Client: The target is the nucleoside diphosphate kinase regulator from Sphingomonas: MYEVLTGGGERPPLHLGERESDLVSNLAVRAEHRQPLVAAMLLAEIDRAEIHDDANLPGDVVTLGATVKFVDERTARLRTVTLVLPGDANISLGRISILTPIGAALYGLSAGQTIDWPDRTGEQRRIRILAVEQPVRT

The starting design is a 78-residue minibinder: MNLRDKKIIKEFKKILDEELKKMAKIKKEAGAKRSLLKDALTDAADDVISHFEAKLDISDEVIEVFDKAKEKLIKKHL

This is the structural model for those sequences.
């Protein structure tokens, strides 16, 4: 098997909420002309996911609004970001759009999972999820 | 290069410089080694570029300008 096909790793099963993933899928389709690689990979991840009622998702699954702690295993850097829609993105607040390579890579993963993902330059990165925190209204 | 692209590049450079300055201050105050600082600045710069790519329809010509500015501004804050 050619290494270029998979980035050298298996992909864990994903778990997504039905209503949220329909919204994200629509967003990815609309972005396809501007960001064809990010959109195609996001749609492929959604297509392979196990779909659940949104209320039945485990609390450690990365959804929109979740705050995610992860490691980039190439650099060993720990990062914390909040996954949001493009219109809600804010660099200084750590709010990263789902239509970025990092955002798309995180969507639907659970704590403890790892995924290989191409960065904006096409270089393969390996990301490991350490923790997921769902938004809590107070 | 048209006026729209020039405005995008100007805004990009401003935001990039601000974000790299913030990251550099944090990492230097924490005593980060130069290699860790460079990695942090590179990640921050790529985040800014991806932010613009996600929000705007930008040409390959503009992306090349973004990449050149990334190299220059990372060096500035090392």
């Amino acid at each position: 098997m050619y290494e270029v096909l998979t980035g050298g790793g298996e992909r864990p099963p994903l778990h997504l909420g039905e209503r949220e993933s329909d919204l994200v899928s629509n967003l990815a389709v609309r972005a396809e002309h501007r960001q064809p690689l990010v959109a195609a990979m996001l749609l492929a991840e959604i297509d392979r996911a196990e779909i659940h009622d949104d209320a039945n998702l485990p609390g450690d699954v990365v959804t929109l609004g979740a705050t995610v702690k992860f490691v980039d295993e190439r650099t060993a850097r720990l990062r914390t970001v909040t996954l949001v829609l493009p219109g809600d993105a804010n660099i200084s607040l750590g709010r990263i759009s789902i239509l970025t390579p990092i955002g798309a890579a995180l969507y639907g993963l659970s704590a403890g999972q790892t995924i290989d993902w191409p960065d904006r330059t096409g270089e393969q990165r390996r990301i490991r999820i350490l923790a997921v925190e769902q938004p809590v209204r107070t | 290069m048209n006026l729209r692209d020039k405005k995008i590049i100007k805004e990009f450079k401003k935001i990039l410089d601000e974000e790299l300055k913030k990251m550099a201050k944090i990492k230097k105050e924490a005593g980060a080694k130069r290699s860790l600082l460079k990695d942090a600045l590179t990640d921050a710069a790529d985040d800014v570029i991806s932010h613009f790519e996600a929000k705007l329809d930008i040409s390959d010509e503009v992306i090349e300008v973004f990449d050149k500015a990334k190299e220059k501004l990372i060096k500035k804050h090392l």

How does it sit on the target?

Consultant: Nothing here is measured in a lab: structures and outcomes alike are computed predictions.

The binder rests mainly on helix 2, facing a surface rich in arginine. Its D43 forms salt bridges with target R77 and R125, its D47 with target R79, and its D46 and E53 with target R120, as does D67 from helix 3. Binder S50 lies against target T100, binder H51 against target A89 and I91, and binder A54 against target L99. Like charges also meet, with binder K27 near target R77 and binder K70 near target R120.

Client: Weaker or stronger: the binder with S50I?

Consultant: Weaker, by prediction. Serine in helix 2 nestles against target T100, whereas the isoleucine variant cannot be placed on the target with confidence. A larger, branched side chain may not fit there.

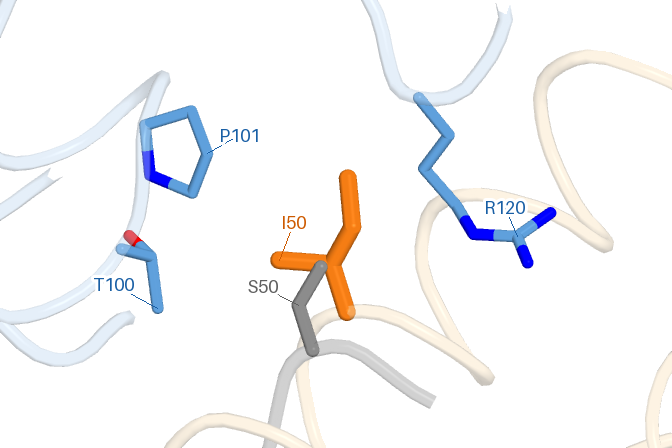
S50I with target T100, P101 and R120, showing the old side chain in gray, the new one in orange and target residues in blue. Throughout, dashed lines are the polar contacts of just the one model drawn; the discussion ignores those that don't recur across predictions.

Client: Does A54G reduce the binder's affinity for the target?

Consultant: Yes, predicted affinity decreases. This helix 2 alanine touches target L99, and its backbone hydrogen-bonds to target R34. With glycine, no reliable binding arrangement emerges. Losing the methyl group probably costs both packing and helix stability.

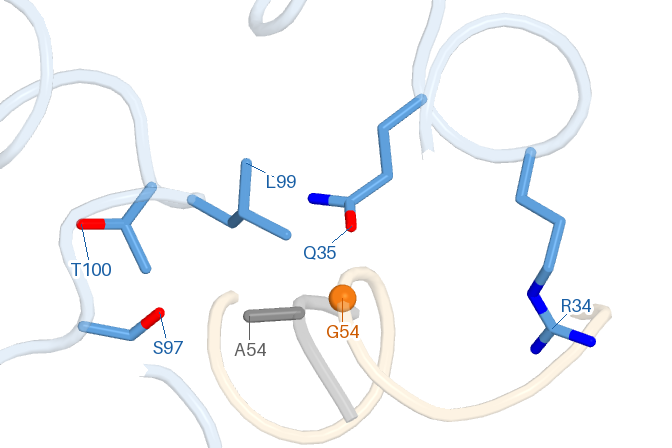
A54G with target R34, L99 and T100.

Client: What's the effect of D43S on binding?

Consultant: Positive, as modelled, so this becomes the best design so far and S43 carries forward. In helix 2, the salt bridges to target R77 and R125 become hydrogen bonds. Helix 1 also gains contacts: binder M23 settles against target R77, and binder K27 hydrogen-bonds to the backbone of target T75 and A76. The smaller serine may let the surfaces fit more closely while still giving the arginines a polar partner.

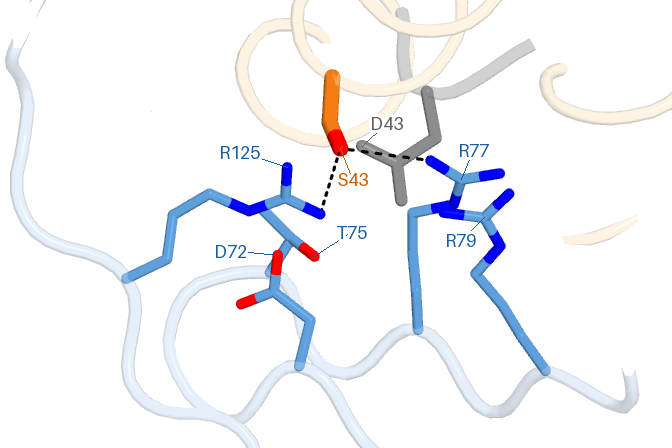
D43S with target T75, R77 and R125.

Client: Is the L56F variant an improvement over the best design so far?

Consultant: No, predicted binding is on par, so leucine stays. L56, in the loop after helix 2, only grazes target R34. The phenylalanine variant hydrogen-bonds to that arginine, but through the backbone, which needs no aromatic ring.

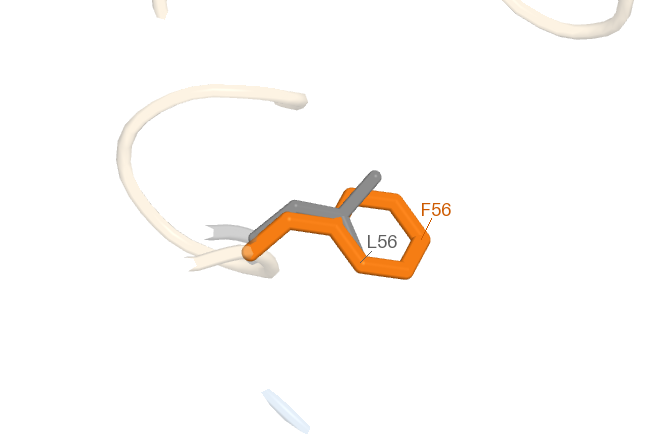
L56F, with no target residue close enough to be drawn.

Client: Weaker or stronger: the binder with E19Y?

Consultant: Neither, by prediction, and the edit is dropped. Glutamate in helix 1 brushes target I91 and S92, while tyrosine rests against I91. An aromatic ring suits a hydrophobic neighbour, but this contact seems to add little.

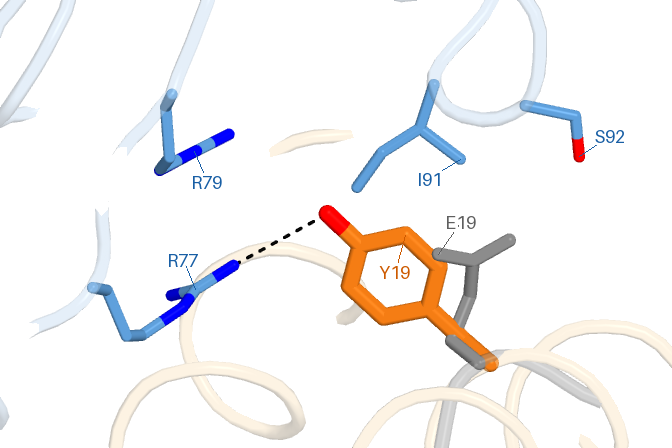
E19Y with target I91 and S92.

Client: Does D47R reduce affinity for the target?

Consultant: Yes, predicted affinity falls sharply. In the best design so far, D47 on helix 2 forms salt bridges with target R77 and R79. The arginine variant has no dependable placement, plausibly because it brings a long, positive side chain into an already positive cluster.

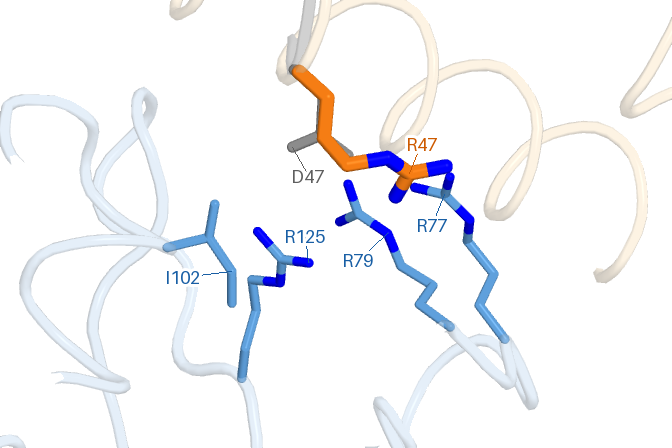
D47R laid onto the earlier design's pose, with target R77, R79 and R125.

Client: What does K55Y do to binding?

Consultant: Negative, and strongly so in the prediction. At the end of helix 2, lysine hydrogen-bonds to the backbone of target A89. With tyrosine, the way the proteins meet becomes uncertain. A rigid ring may be unable to reproduce the reach of lysine's flexible chain and terminal amine.

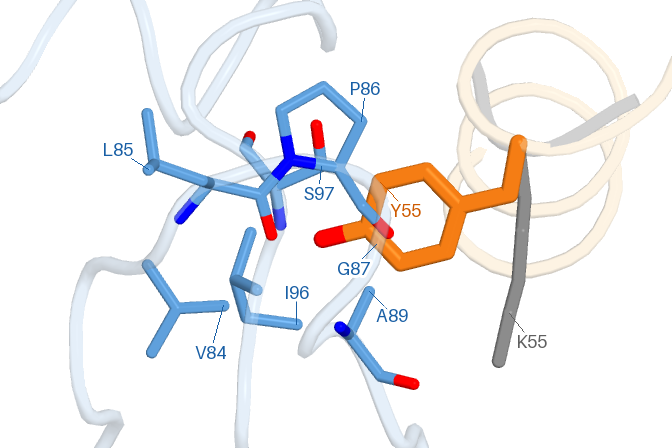
K55Y laid onto the earlier design's pose, with target P86, G87 and A89.

Client: Does R4K improve on the best design so far?

Consultant: No, expected binding is level, so arginine stays. Neither residue makes a lasting contact with the target from this early position in helix 1, and the edit preserves the positive charge.

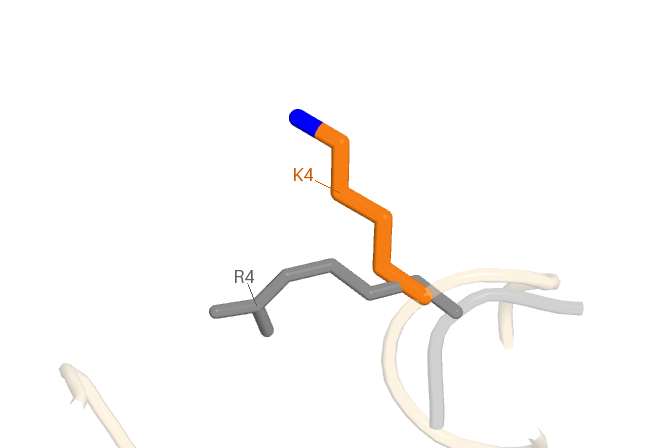
R4K, with no target residue near enough to be shown.

Client: Is the binder weaker or stronger with D47P?

Consultant: Much weaker, as computed. Aspartate's salt bridges to target R77 and R79 give way to a complex with no trustworthy arrangement. Proline removes the negative charge and lacks the backbone hydrogen that a helix uses for bonding, so it may also distort helix 2. This trial cannot separate those effects.

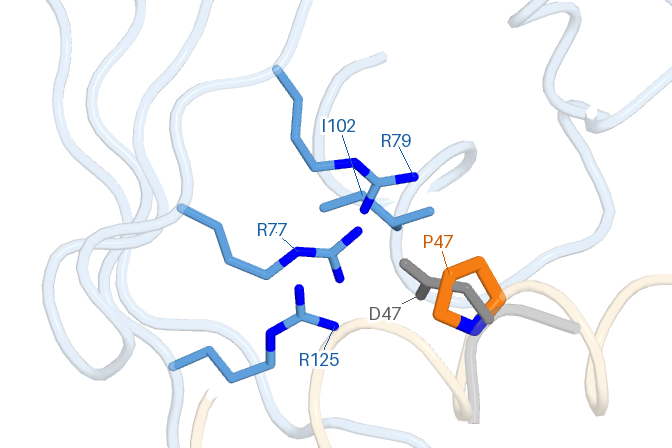
D47P laid onto the earlier design's pose, with target R77, R79 and R125.

Client: Does I15K lower the binder's affinity?

Consultant: Yes, modelled affinity drops steeply. Isoleucine in helix 1 only skims target I91, yet the lysine variant cannot be positioned reliably. So slight a contact does not explain the loss. Isoleucine might help hold the binder's helices together, a job poorly suited to a charged residue.

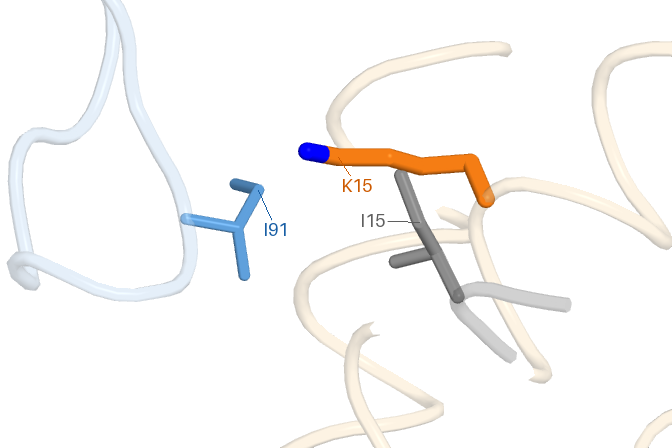
I15K with target I91.

Client: What's the effect of L56A on binding?

Consultant: Neutral, by prediction, and leucine is retained. Its faint contact with target R34 disappears with alanine. Binder D57 also stops leaning on that arginine, while binder I58 gains a backbone hydrogen bond to it. Taken with L56F, this suggests an adaptable loop where side-chain size at position 56 matters little.

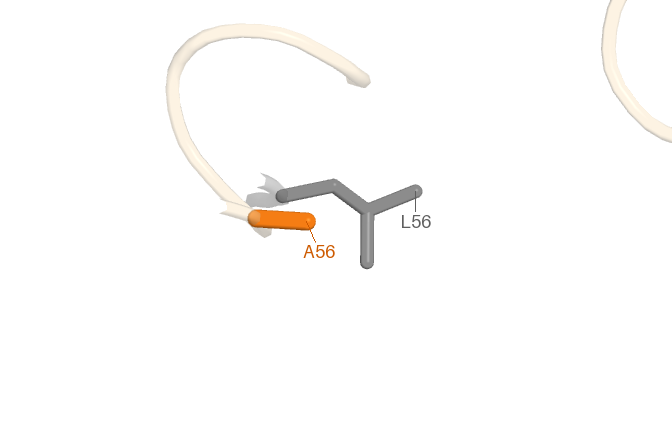
L56A, with no target residue within drawing range.

Client: Is K55L an improvement over the best design so far?

Consultant: No, it's a large step backward in predicted binding. Leucine's side chain cannot make lysine's hydrogen bond to the backbone of target A89, and the variant finds no convincing position. Leucine generally suits helices, so this trial and K55Y point toward a need for lysine's reach and amine.

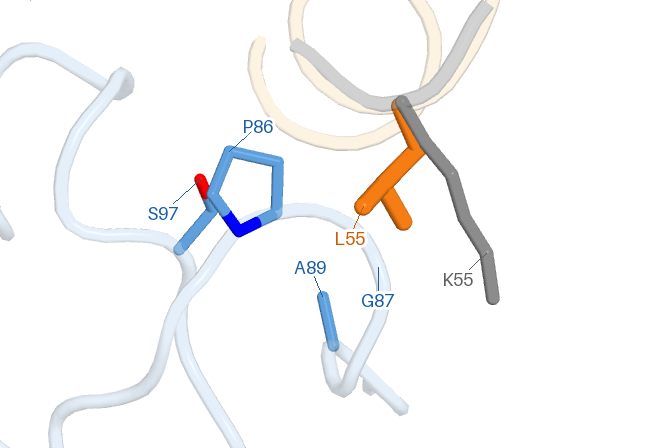
K55L laid onto the earlier design's pose, with target P86, G87, A89 and S97.

Client: Weaker or stronger: the binder with M23E?

Consultant: Much stronger, by prediction. This becomes the best design so far, carrying E23 along with S43. Methionine in helix 1 lies against target R77, and glutamate keeps that packing while adding a salt bridge. Binder A40 now touches the same arginine too. Glutamate probably suits the spot because its carbon chain can lie alongside the arginine while its tip pairs with the charge.

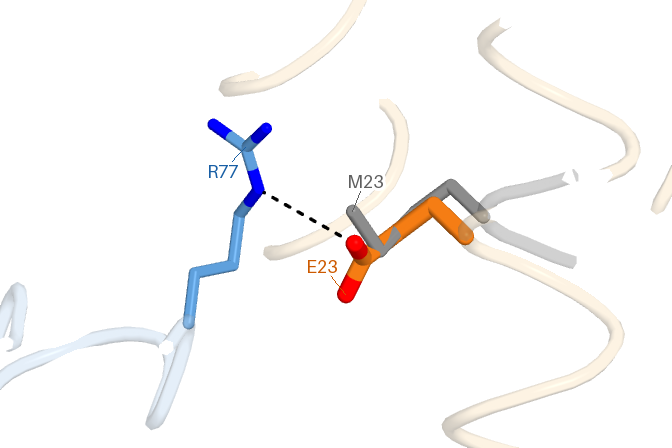
M23E with target R77.

Client: Does A44I reduce affinity for the target?

Consultant: Yes, affinity is expected to decrease. Alanine in helix 2 hardly reaches target R77. Isoleucine presses against it, but binder S43 loses its hydrogen bond to that arginine. The added bulk may disturb an arrangement that already fits.

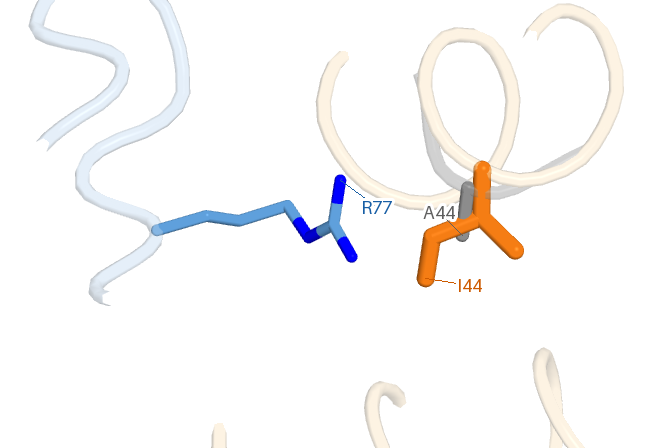
A44I with target R77.

Client: How does D46Y affect binding?

Consultant: Negatively, as modelled. This helix 2 aspartate lies against target R120 and forms a salt bridge with it, though it is also near the like charge of target D119. Tyrosine contacts target R120 and T121 without the bridge. Binder I49 loses its packing with R120, and binder K70 is no longer close to that arginine. Relief from like charges apparently fails to repay the lost pairing and packing.

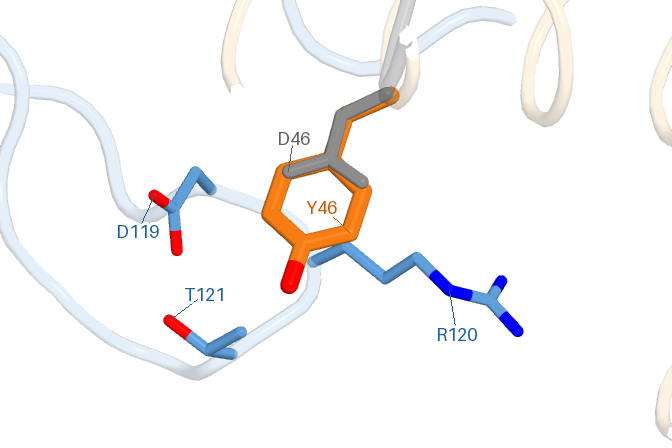
D46Y with target D119, R120 and T121.

Client: Is the A44D variant an improvement over the best design so far?

Consultant: No, predicted binding takes a big step backward. Where alanine only grazes target R77, aspartate forms a salt bridge with it, and binder E19 gains packing against target I91. However, binder K27 loses its hydrogen bond to the backbone of target A76, and binder H51 loses contact with target N90. As with A44I, a larger residue seems to unsettle the surrounding fit, even when its charge is complementary.

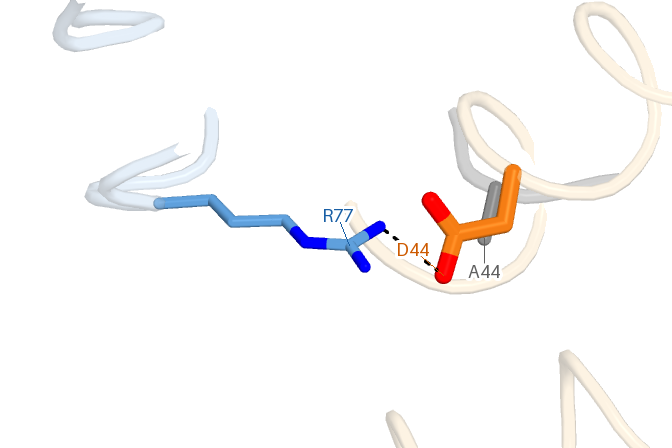
A44D with target R77.

Client: Is binding weaker or stronger with D47G?

Consultant: Far weaker, by prediction. In the best design so far, D47 pairs with target R77, R79 and R125, whereas the glycine variant has no reliable placement. Glycine may loosen the helix, but helix-friendly arginine also fares badly here, so the missing carboxylate is the likeliest common cause.

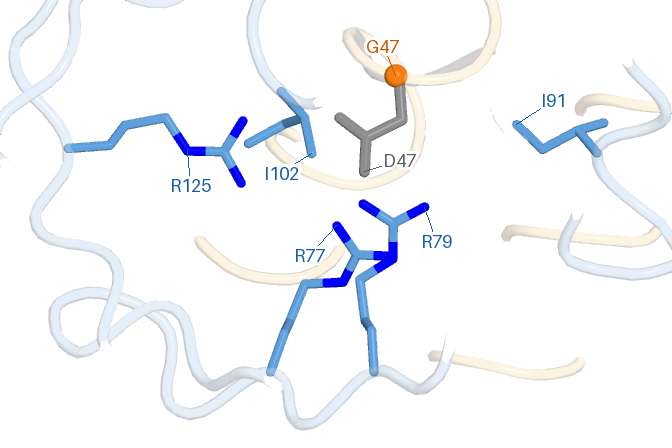
D47G laid onto the earlier design's pose, with target R77, R79 and R125.

Client: Does E53M reduce the binder's affinity?

Consultant: No, predicted affinity seems steady, and glutamate stays. On helix 2, E53 has a salt bridge to target R120 and a backbone hydrogen bond to target R34. Methionine merely brushes target Q35 and R120, and binder D47 loses its bridge to target R125. The contacts don't explain why this costs so little, though binder D46 and D67 may be partners enough for target R120.

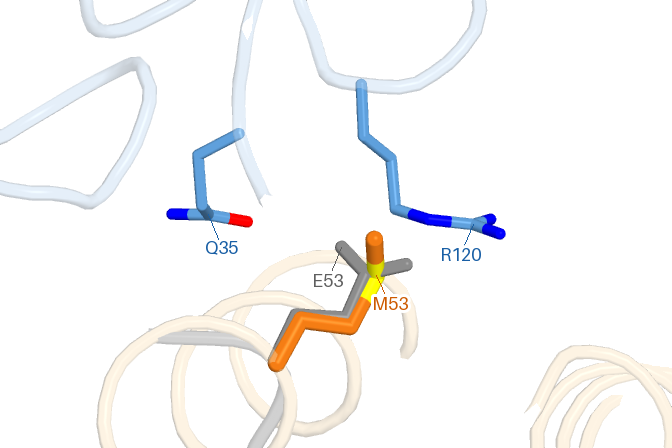
E53M with target Q35 and R120.

Client: Which design comes out best overall?

Consultant: The one carrying D43S and M23E, which has a confidently modelled interface and is predicted to bind far better than the start: MNLRDKKIIKEFKKILDEELKKEAKIKKEAGAKRSLLKDALTSAADDVISHFEAKLDISDEVIEVFDKAKEKLIKKHL

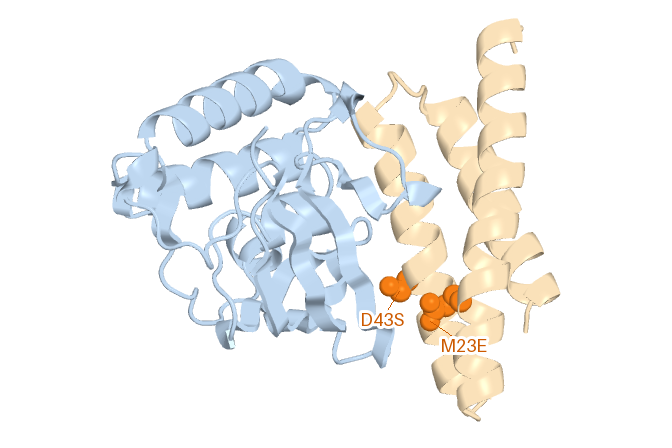
The whole final complex, with the target in pale blue, the binder in pale orange and the changed side chains, E23 and S43, as orange spheres.

Client: What does this target want from a binder?

Consultant: The predictions favor well-placed acidic side chains facing its arginines. On the binder, that means D47 toward target R77, R79 and R125, E23 alongside target R77, and D46 against target R120. Placement seems to matter more than total charge, since serine outperforms aspartate at position 43 and alanine does far better than aspartate at 44.

They also favor small residues along helix 2, namely S43, A44, S50 and A54, though glycine at 54 appears to go too far. Binder K55 is worth keeping for its bond to the target backbone, and I15 possibly for the binder's own fold. Binder H51 packs against target A89, N90 and I91, but no trial tests it.

The edits to avoid, on these predictions, are those that remove the acid at binder position 46 or 47, add bulk at 44 or 50, put lysine at 15, or trade K55 for a hydrophobic or aromatic residue. Positions 4, 19, 53 and 56 tolerate the edits tried, with no predicted gain in binding.